# Tuning a helical minibinder against a streptococcal polyprenyl synthetase

Target sequence: SDEVINHLRQAGQLVGLAFQVRDDILDVTATFEEIGKTPQKDILAEKSTYPALMGLEASKVFLADSLNQAINELDQVAKQVPFSTEKIKEIIESLR

Starting binder: DDDRRARREEQKEILDEFIDVLEDSVLKILKSDDGDGDDDEEEEIMEVIPEMKDRFEDALDDDDDDD

Predicted starting complex, target first:
């Protein structure tokens, strides 16, 4: 049962992290649409965002990995207790 | 801008749905446990839900309002 609690906490932390990374990526992408070209260094220098710290493409990979790890944690819960993952996985996939 | 506001509303709806589904699933786990005498475990599981809500609300509010 401590494992179930830890898996649930890890899944929540991974989803929260993924949400924040996704939001940062969308901010950078929305800025591209506003100015019609690649963002300049002032966008990256102004914010301590995931694209500013690790790069846009690496942030996209990190987002996908975080969501996949969250799904794995939820699957671990389902192995130990009657825990339905179908709907929650569907929600996680919409963050992709 | 309008696009950012629409994105924030969509993200809030996604997070609210995530929390609702997770809470419902956790409650089913707790109901299947017919009082085996482990109330501390029940309490710890119930604390995961508000922890996630707080984290999600912080992500929505604090990062954008500072600019």
């Amino acid at each position: 049962s401590d494992e179930v609690i830890n898996h649930l906490r890890q899944a929540g932390q991974l989803v929260g992290l993924a949400f924040q990374v996704r939001d940062d990526i969308l901010d950078v992408t929305a800025t591209f649409e506003e100015i019609g070209k690649t963002p300049q260094k002032d966008i990256l220098a102004e914010k301590s965002t995931y694209p500013a710290l690790m790069g846009l493409e690496a942030s996209k990979v990190f987002l996908a990995d975080s969501l996949n790890q969250a799904i794995n944690e939820l699957d671990q819960v389902a192995k130990q207790v009657p825990f339905s993952t179908e709907k929650i996985k569907e929600i996680i996939e919409s963050l992709r | 801008d309008d696009d950012r506001r629409a994105r924030r509303e969509e993200q809030k709806e996604i997070l609210d749905e995530f929390i609702d589904v997770l809470e419902d699933s956790v409650l089913k786990i707790l109901k299947s446990d017919d009082g085996d005498g482990d109330d501390d475990e029940e309490e710890e599981i119930m604390e995961v839900i508000p922890e996630m809500k707080d984290r999600f609300e912080d992500a929505l509010d604090d990062d954008d309002d500072d600019d």

The target is a polyprenyl synthetase family protein from Streptococcus, possibly a single domain of it. The site spans its N-terminal helical stretch, from Ser1 to Ala30, and a loop and helix between Val81 and Leu95. The binder is a 67-residue, two-helix miniprotein that starts without a reliable predicted pose.

Every structure and outcome here is computed, with designs compared by a predicted interface score and nothing confirmed by experiment. Each mutant is made from the best design so far, called the parent sequence.

## 1. Asp67 to Gln

Changing the binder's last residue, Asp67, to Gln leaves the score about level. Removing one charge from the acidic tail does not settle the binder into a pose, and the parent sequence stays.

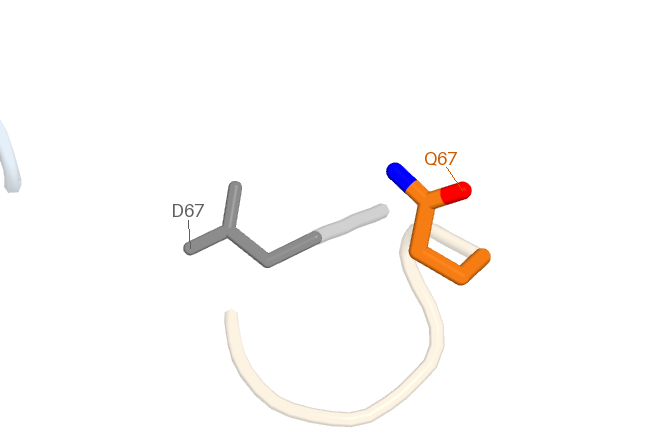
Asp67 to Gln, old binder overlaid on the new pose, with no target residue in range; close-ups show old side chains in gray, new ones in orange and target residues in blue. Throughout, dashed lines are the polar contacts of just the one model drawn; the description keeps to bonds found in a majority of the models.

## 2. Leu15 to Gly, Ser25 to Asn, Glu44 to Arg, Leu60 to Phe

This four-substitution mutant is superior by the score and becomes the parent sequence. A defined pose appears. On the first helix, Asn25 rests against target Phe83 and Ser84 and hydrogen-bonds to the Ser84 backbone, while Gly15 only grazes target Phe19. On the second, Arg44 forms a salt bridge with target Asp2 and leans on Ile5, and Phe60 meets target Phe19. Polar anchoring and aromatic packing may both help, but no substitution can be credited alone.

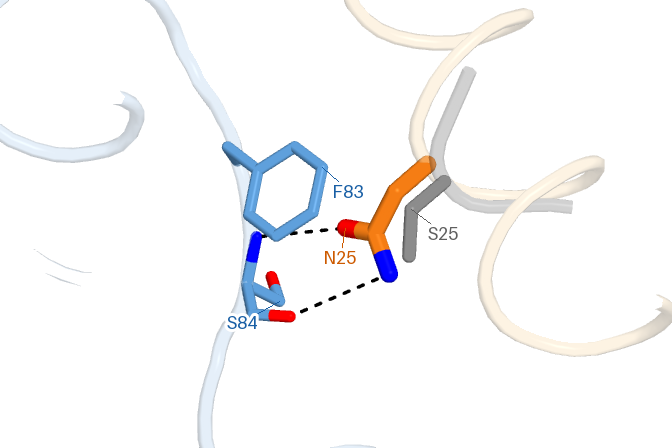
Ser25 to Asn beside target Phe83 and Ser84.

## 3. Asn25 to Ile

With Asn25 changed to Ile, the score is essentially unchanged. Ile cannot make the hydrogen bond to target Ser84, but it packs against target Leu8 and Phe83. Nearby contacts shuffle, with binder Phe18 and Ile29 gaining some and Val21 and Leu22 losing some. Nonpolar packing seems a fair trade for the bond, and Asn stays.

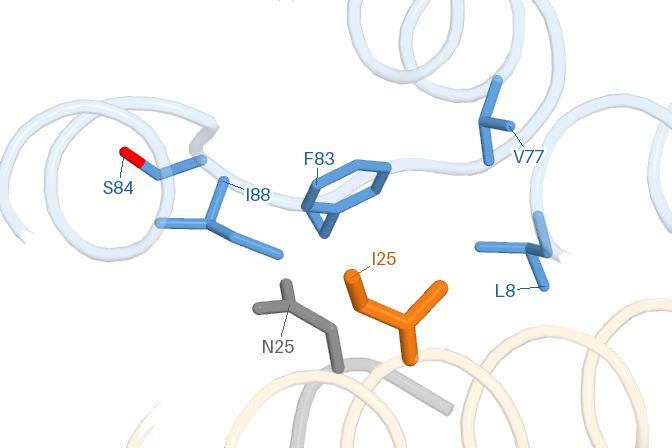
Asn25 to Ile among target Leu8, Phe83, Ser84 and Ile88.

## 4. Arg8 to Glu, Gly15 to Arg

Arg8 to Glu together with Gly15 to Arg is inferior by the score. Binder Arg8 forms a salt bridge with target Asp23, whereas Glu holds no lasting contact. Arg15 does reach target Phe19. Placing an acid opposite an acid is a plausible cause, though the pair is not separated.

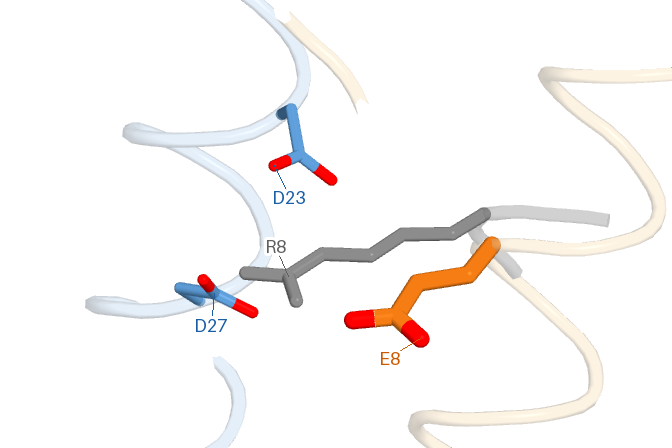
Arg8 to Glu near target Asp23 and Asp27.

## 5. Arg8 to Gln, Ile29 to Trp, Glu41 to Leu, Val48 to Met

By the score, this mutant is inferior to the parent sequence, and its pose becomes uncertain. Gln8 lacks the charge that pairs with target Asp23, and Leu41 cannot keep the hydrogen bond to the backbone of target Ser1. Trp29 and Met48 add bulk where smaller residues touch target Val81 and Leu8, respectively. Lost polar contacts or crowding could be responsible.

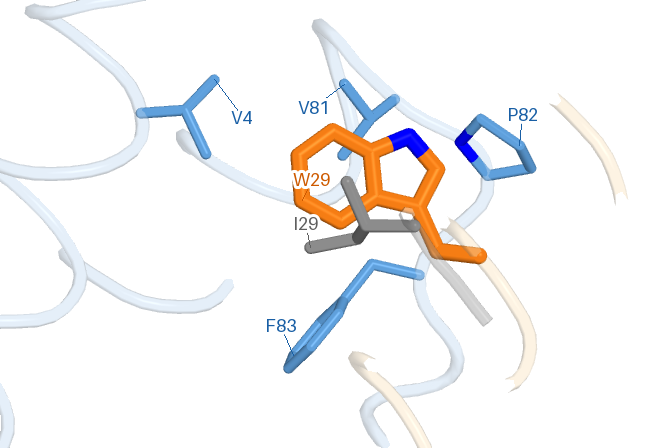
Ile29 to Trp with target Val4, Val81, Pro82 and Phe83.

## 6. Ser32 to Met, Asp62 to Ile

Pairing Ser32 to Met with Asp62 to Ile proves inferior by the score. In the binder's connecting loop, Met32 touches target Pro82 just as Ser does, and position 62 has no stable partner in either form. The contacts do not explain the drop.

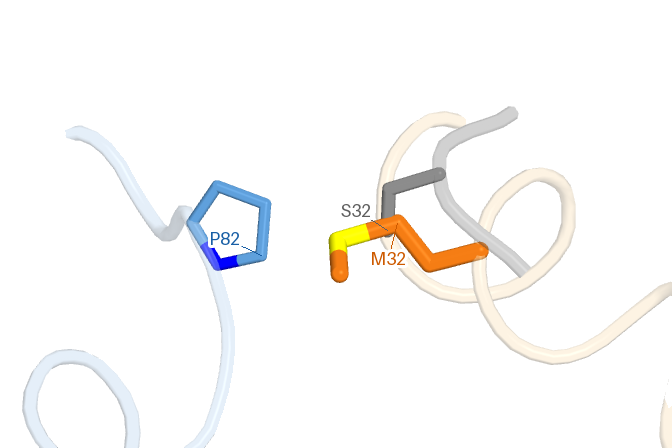
Ser32 to Met next to target Pro82.

## 7. Phe18 to Leu, Leu22 to Ala, Arg44 to Glu, Phe56 to Glu

The score marks this combination as far inferior, and no dependable pose remains. In the parent sequence, binder Phe18 sits among target Val15, Ile88, Ile91 and Ile92, with Leu22 alongside on target Phe83 and Ile88. Shrinking both probably leaves gaps. Meanwhile, Glu56 brings a charge to where Phe covers target Val15, Gly16 and Phe19, and Glu44 reverses the charge facing target Asp2.

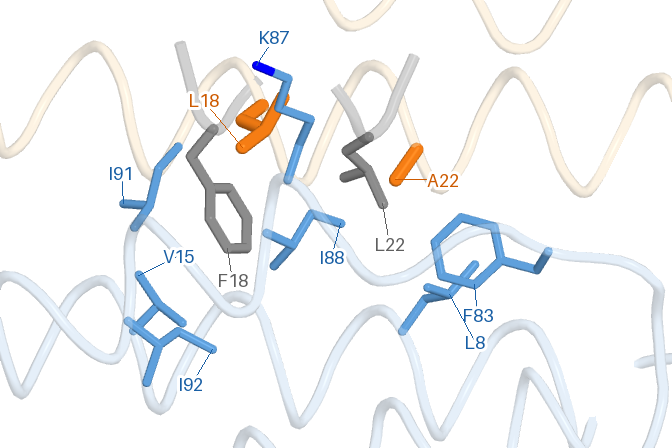
Phe18 to Leu and Leu22 to Ala with target Val15, Phe83, Ile88, Ile91 and Ile92.

## 8. Val48 to Trp, Glu51 to Gln, Arg55 to Ser, Phe56 to Val

These second-helix substitutions give a mutant that is greatly inferior by the score and cannot be placed with confidence. Gln51 gives up the salt bridge to target Arg9. Ser55 is much shorter than the Arg lying against target Gln13, and Val56 offers less surface to target Val15 and Phe19. Trp48 may also crowd target Leu8. Their separate costs are unknown.

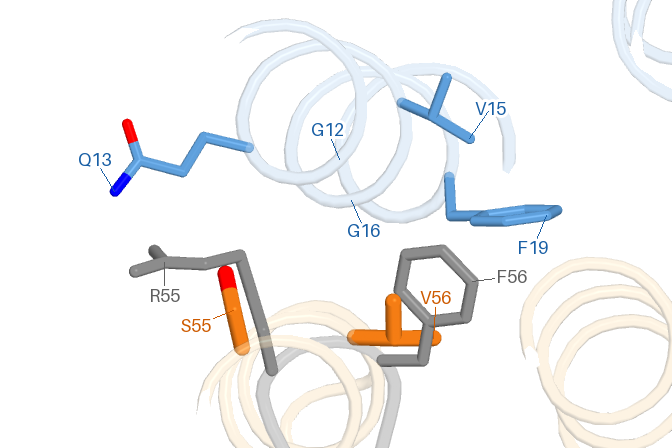
Phe56 to Val and Arg55 to Ser facing target Gly12, Gln13, Val15, Gly16 and Phe19.

## 9. Glu41 to Met, Arg44 to Val

Glu41 to Met with Arg44 to Val is superior by the score, and both carry forward. Met41 exchanges a hydrogen bond to target Ser1 for packing on target Val4. Val44 leaves target Asp2 and Ile5 for Leu8. Binder Asp40 takes over the bond to the Ser1 backbone and Ile29 gains target Pro82 and Phe83, although a few other contacts lapse.

Exposed salt bridges compete with water and often contribute little, so covering this nonpolar patch may be worth more. The gain belongs to the pair.

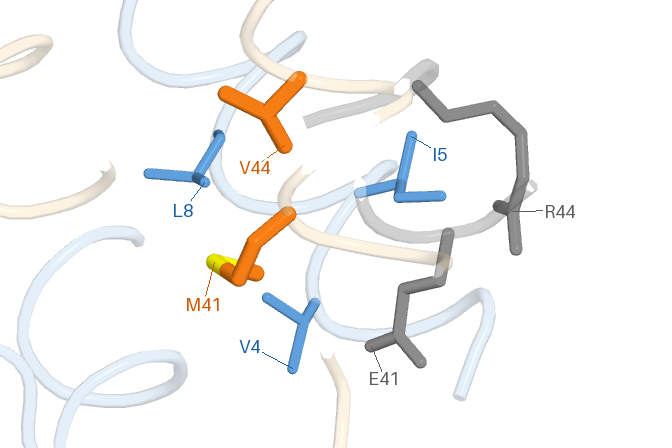
Arg44 to Val and Glu41 to Met by target Val4, Ile5 and Leu8, with the old binder overlaid on the new pose.

## 10. Arg8 to Gln, Leu22 to Gln

Putting Gln in place of both Arg8 and Leu22 is far inferior by the score, and the pose is no longer credible. The first substitution removes the charge facing target Asp23. The second sets a polar amide against target Phe83 and Ile88, where it would probably shed water without finding hydrogen-bond partners.

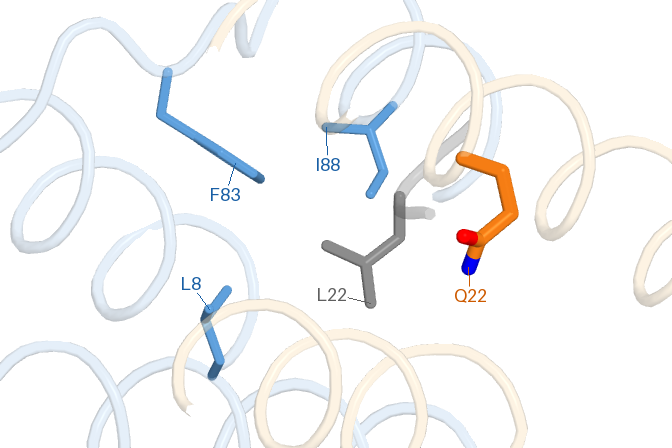
Leu22 to Gln, overlaid on the parent pose, near target Leu8, Phe83 and Ile88.

## 11. Phe18 to Leu, Leu22 to Pro, Asn25 to Thr, Met41 to Tyr

This mutant comes out markedly inferior by the score, with no trustworthy pose. Leu18 again shrinks the side chain facing target Ile88, Ile91 and Ile92. Pro22 lacks a backbone NH and may kink the helix beside target Phe83. Thr25 and Tyr41 also alter the contacts with target Ser84 and Val4, so the blame cannot be divided.

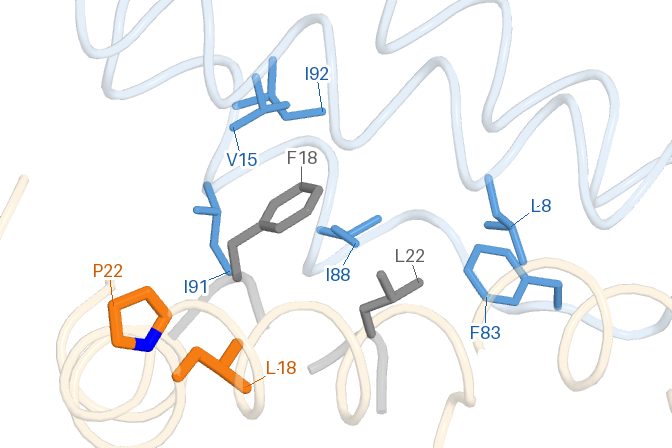
Phe18 to Leu and Leu22 to Pro, overlaid on the parent pose, with target Val15, Phe83, Ile88, Ile91 and Ile92.

## 12. Arg7 to Lys, Glu17 to Pro

Arg7 to Lys plus Glu17 to Pro is inferior by a wide margin on the score and loses its defined pose. Binder Arg7 bridges target Asp23 and Asp27 while lying on Leu26, and Glu17 touches target Ile91. Lys keeps the charge, which makes a mid-helix proline the likelier culprit, though neither is tested alone.

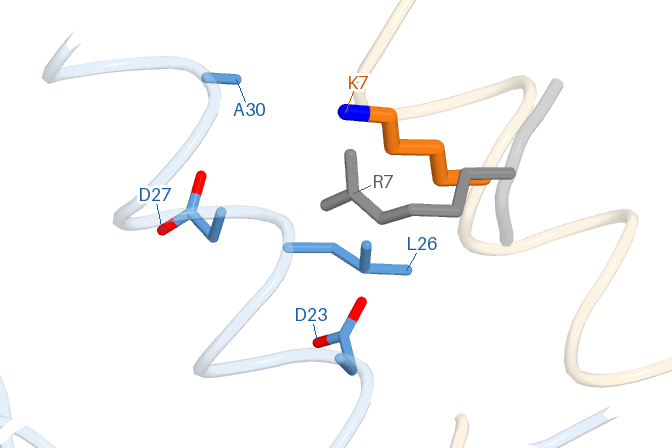
Arg7 to Lys near target Asp23, Leu26, Asp27 and Ala30.

## 13. Val21 to Ile, Ile29 to Val, Glu47 to Thr, Phe56 to Met

By the score, this mutant is far inferior, yet most contacts survive. Ile21 still meets target Lys87, Ile88 and Ile91, Met56 still covers target Val15, Gly16 and Phe19, and Thr47 brushes target Arg9 as Glu does. Val29 loses target Val81. A poorer fit of shapes is possible, but the contacts do not account for so large a fall.

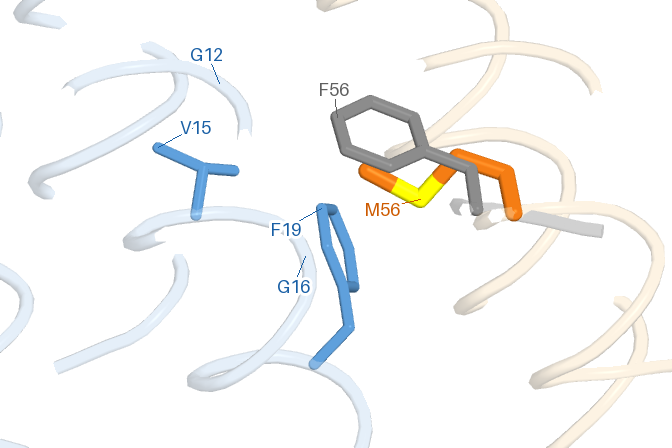
Phe56 to Met over target Gly12, Val15, Gly16 and Phe19.

## 14. Gln11 to Tyr

Replacing Gln11 with Tyr is inferior by the score. Binder Gln11 packs on target Phe19 and hydrogen-bonds to both its backbone and target Arg22. Tyr keeps the Arg22 bond and packs more widely, reaching target Asp23, but loses the backbone bond. That well-placed bond appears to matter more than extra surface.

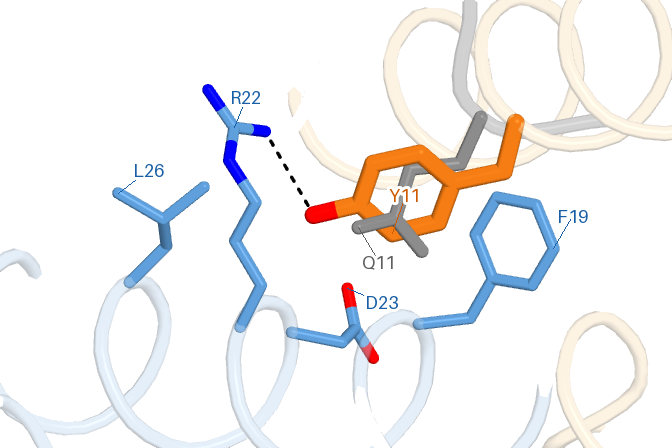
Gln11 to Tyr amid target Phe19, Arg22, Asp23 and Leu26.

## 15. Arg8 to Lys

Arg8 to Lys roughly ties by the score, so Arg stays. Lys preserves the salt bridge to target Asp23 with less packing, while binder Ala59 slips off target Gln20. Positive charge seems to be what counts here, which fits the earlier Glu and Gln mutants, although those carry other substitutions too.

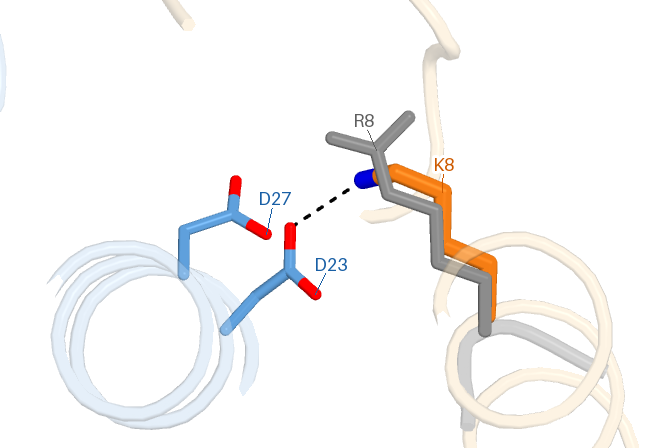
Arg8 to Lys opposite target Asp23 and Asp27.

## 16. Arg8 to His, Val21 to Leu, Ile29 to Met, Lys53 to Glu

Together these are strongly inferior by the score, leaving the pose unresolved. His8 is mostly uncharged at neutral pH and a poor partner for target Asp23. Leu21 and Met29 reshape the packing near target Ile88 and Phe83, while Lys53 has no regular contact to lose. Any of them could contribute.

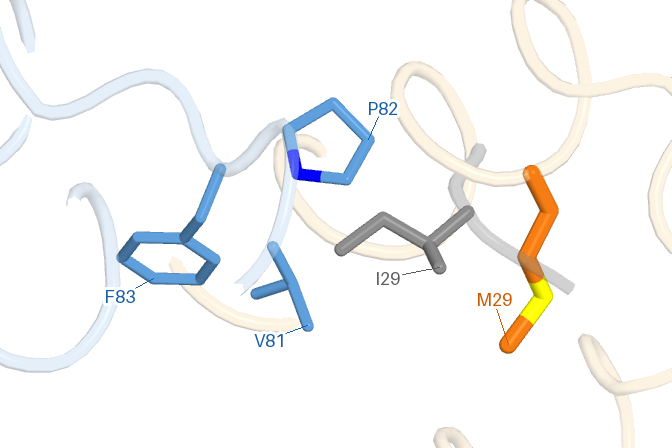
Ile29 to Met, overlaid on the parent pose, beside target Val81, Pro82 and Phe83.

## 17. Phe18 to Arg

The single substitution Phe18 to Arg is far inferior by the score, and the model no longer settles on a pose. The binder's ring normally nestles among target Val15, Ile88, Ile91 and Ile92, none of which can offset a buried charge. This is the clearest sign that position 18 needs a hydrophobic side chain.

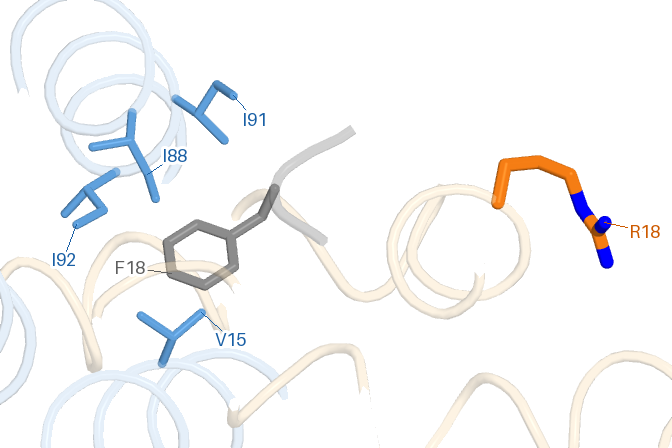
Phe18 to Arg, overlaid on the parent pose, among target Val15, Ile88, Ile91 and Ile92.

## 18. Phe56 to Ser

The score rates Phe56 to Ser as inferior. Ser makes no persistent contact where the ring covers target Val15, Gly16 and Phe19. Glycine leaves a hollow on a helix surface, which a flat ring probably fills well. The pose survives, suggesting that the larger falls in earlier position 56 mutants also involve their other substitutions.

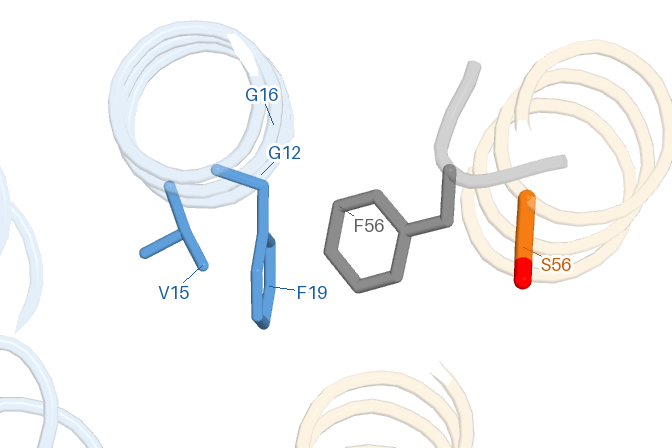
Phe56 to Ser facing target Gly12, Val15, Gly16 and Phe19.

## 19. Asp63 to Phe

Asp63 to Phe is superior by the score and is kept. Near the end of the second helix, Asp has no steady partner, whereas Phe packs against target Phe19 and Asp23. Binder Asp62 also gains a hydrogen bond to target Gln20. The substitution likely helps by extending the aromatic cluster and removing a negative charge near an acidic surface.

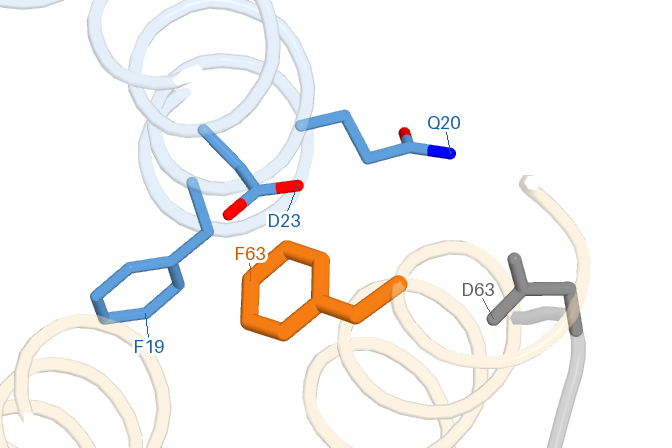
Asp63 to Phe by target Phe19, Gln20 and Asp23, with the old binder overlaid on the new pose.

## What this target wants from a binder

The best design is mutant 19: DDDRRARREEQKEIGDEFIDVLEDNVLKILKSDDGDGDDDMEEVIMEVIPEMKDRFEDAFDDFDDDD

It carries Gly15, Asn25, Met41, Val44, Phe60 and Phe63. It is far superior to the start by the score, with a confident predicted interface, although Met41 no longer shows a steady contact.

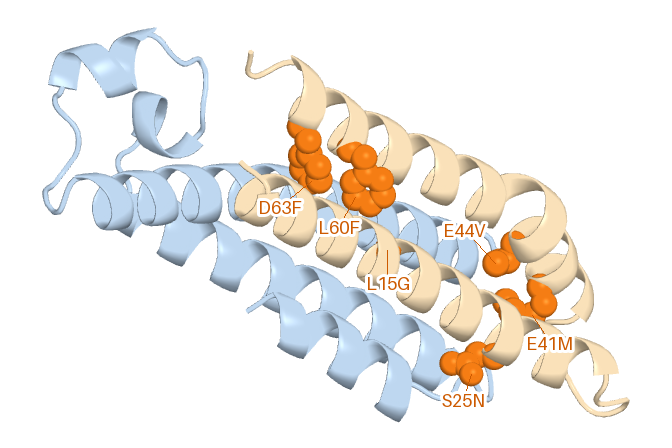
The final complex, with the target in pale blue, the binder in pale orange and side chains that differ from the start as orange spheres.

The predictions favor two hydrophobic clusters. In one, binder Phe18, supported by Val21, Leu22 and Ile29, covers target Val15 and the nonpolar residues from Val81 to Ile92. In the other, binder Phe56, Phe60 and Phe63 gather around target Phe19. Small nonpolar residues at binder positions 44 and 48 appear to suit target Leu8.

Around these, the predictions favor Arg or Lys at binder position 8 for target Asp23, and Gln at 11 for its hydrogen bonds. Position 25 accepts Asn or Ile. The final model also pairs binder Arg4 and Arg7 with target Asp27, Glu17 with target Lys87, and Glu47 and Glu51 with target Arg9, though none of these is tested alone.

The predictions argue against a charge at position 18 or a small polar residue at 56. With less certainty, they also discourage polar or smaller residues at 22, losing the positive charge at 8, and proline within the first helix.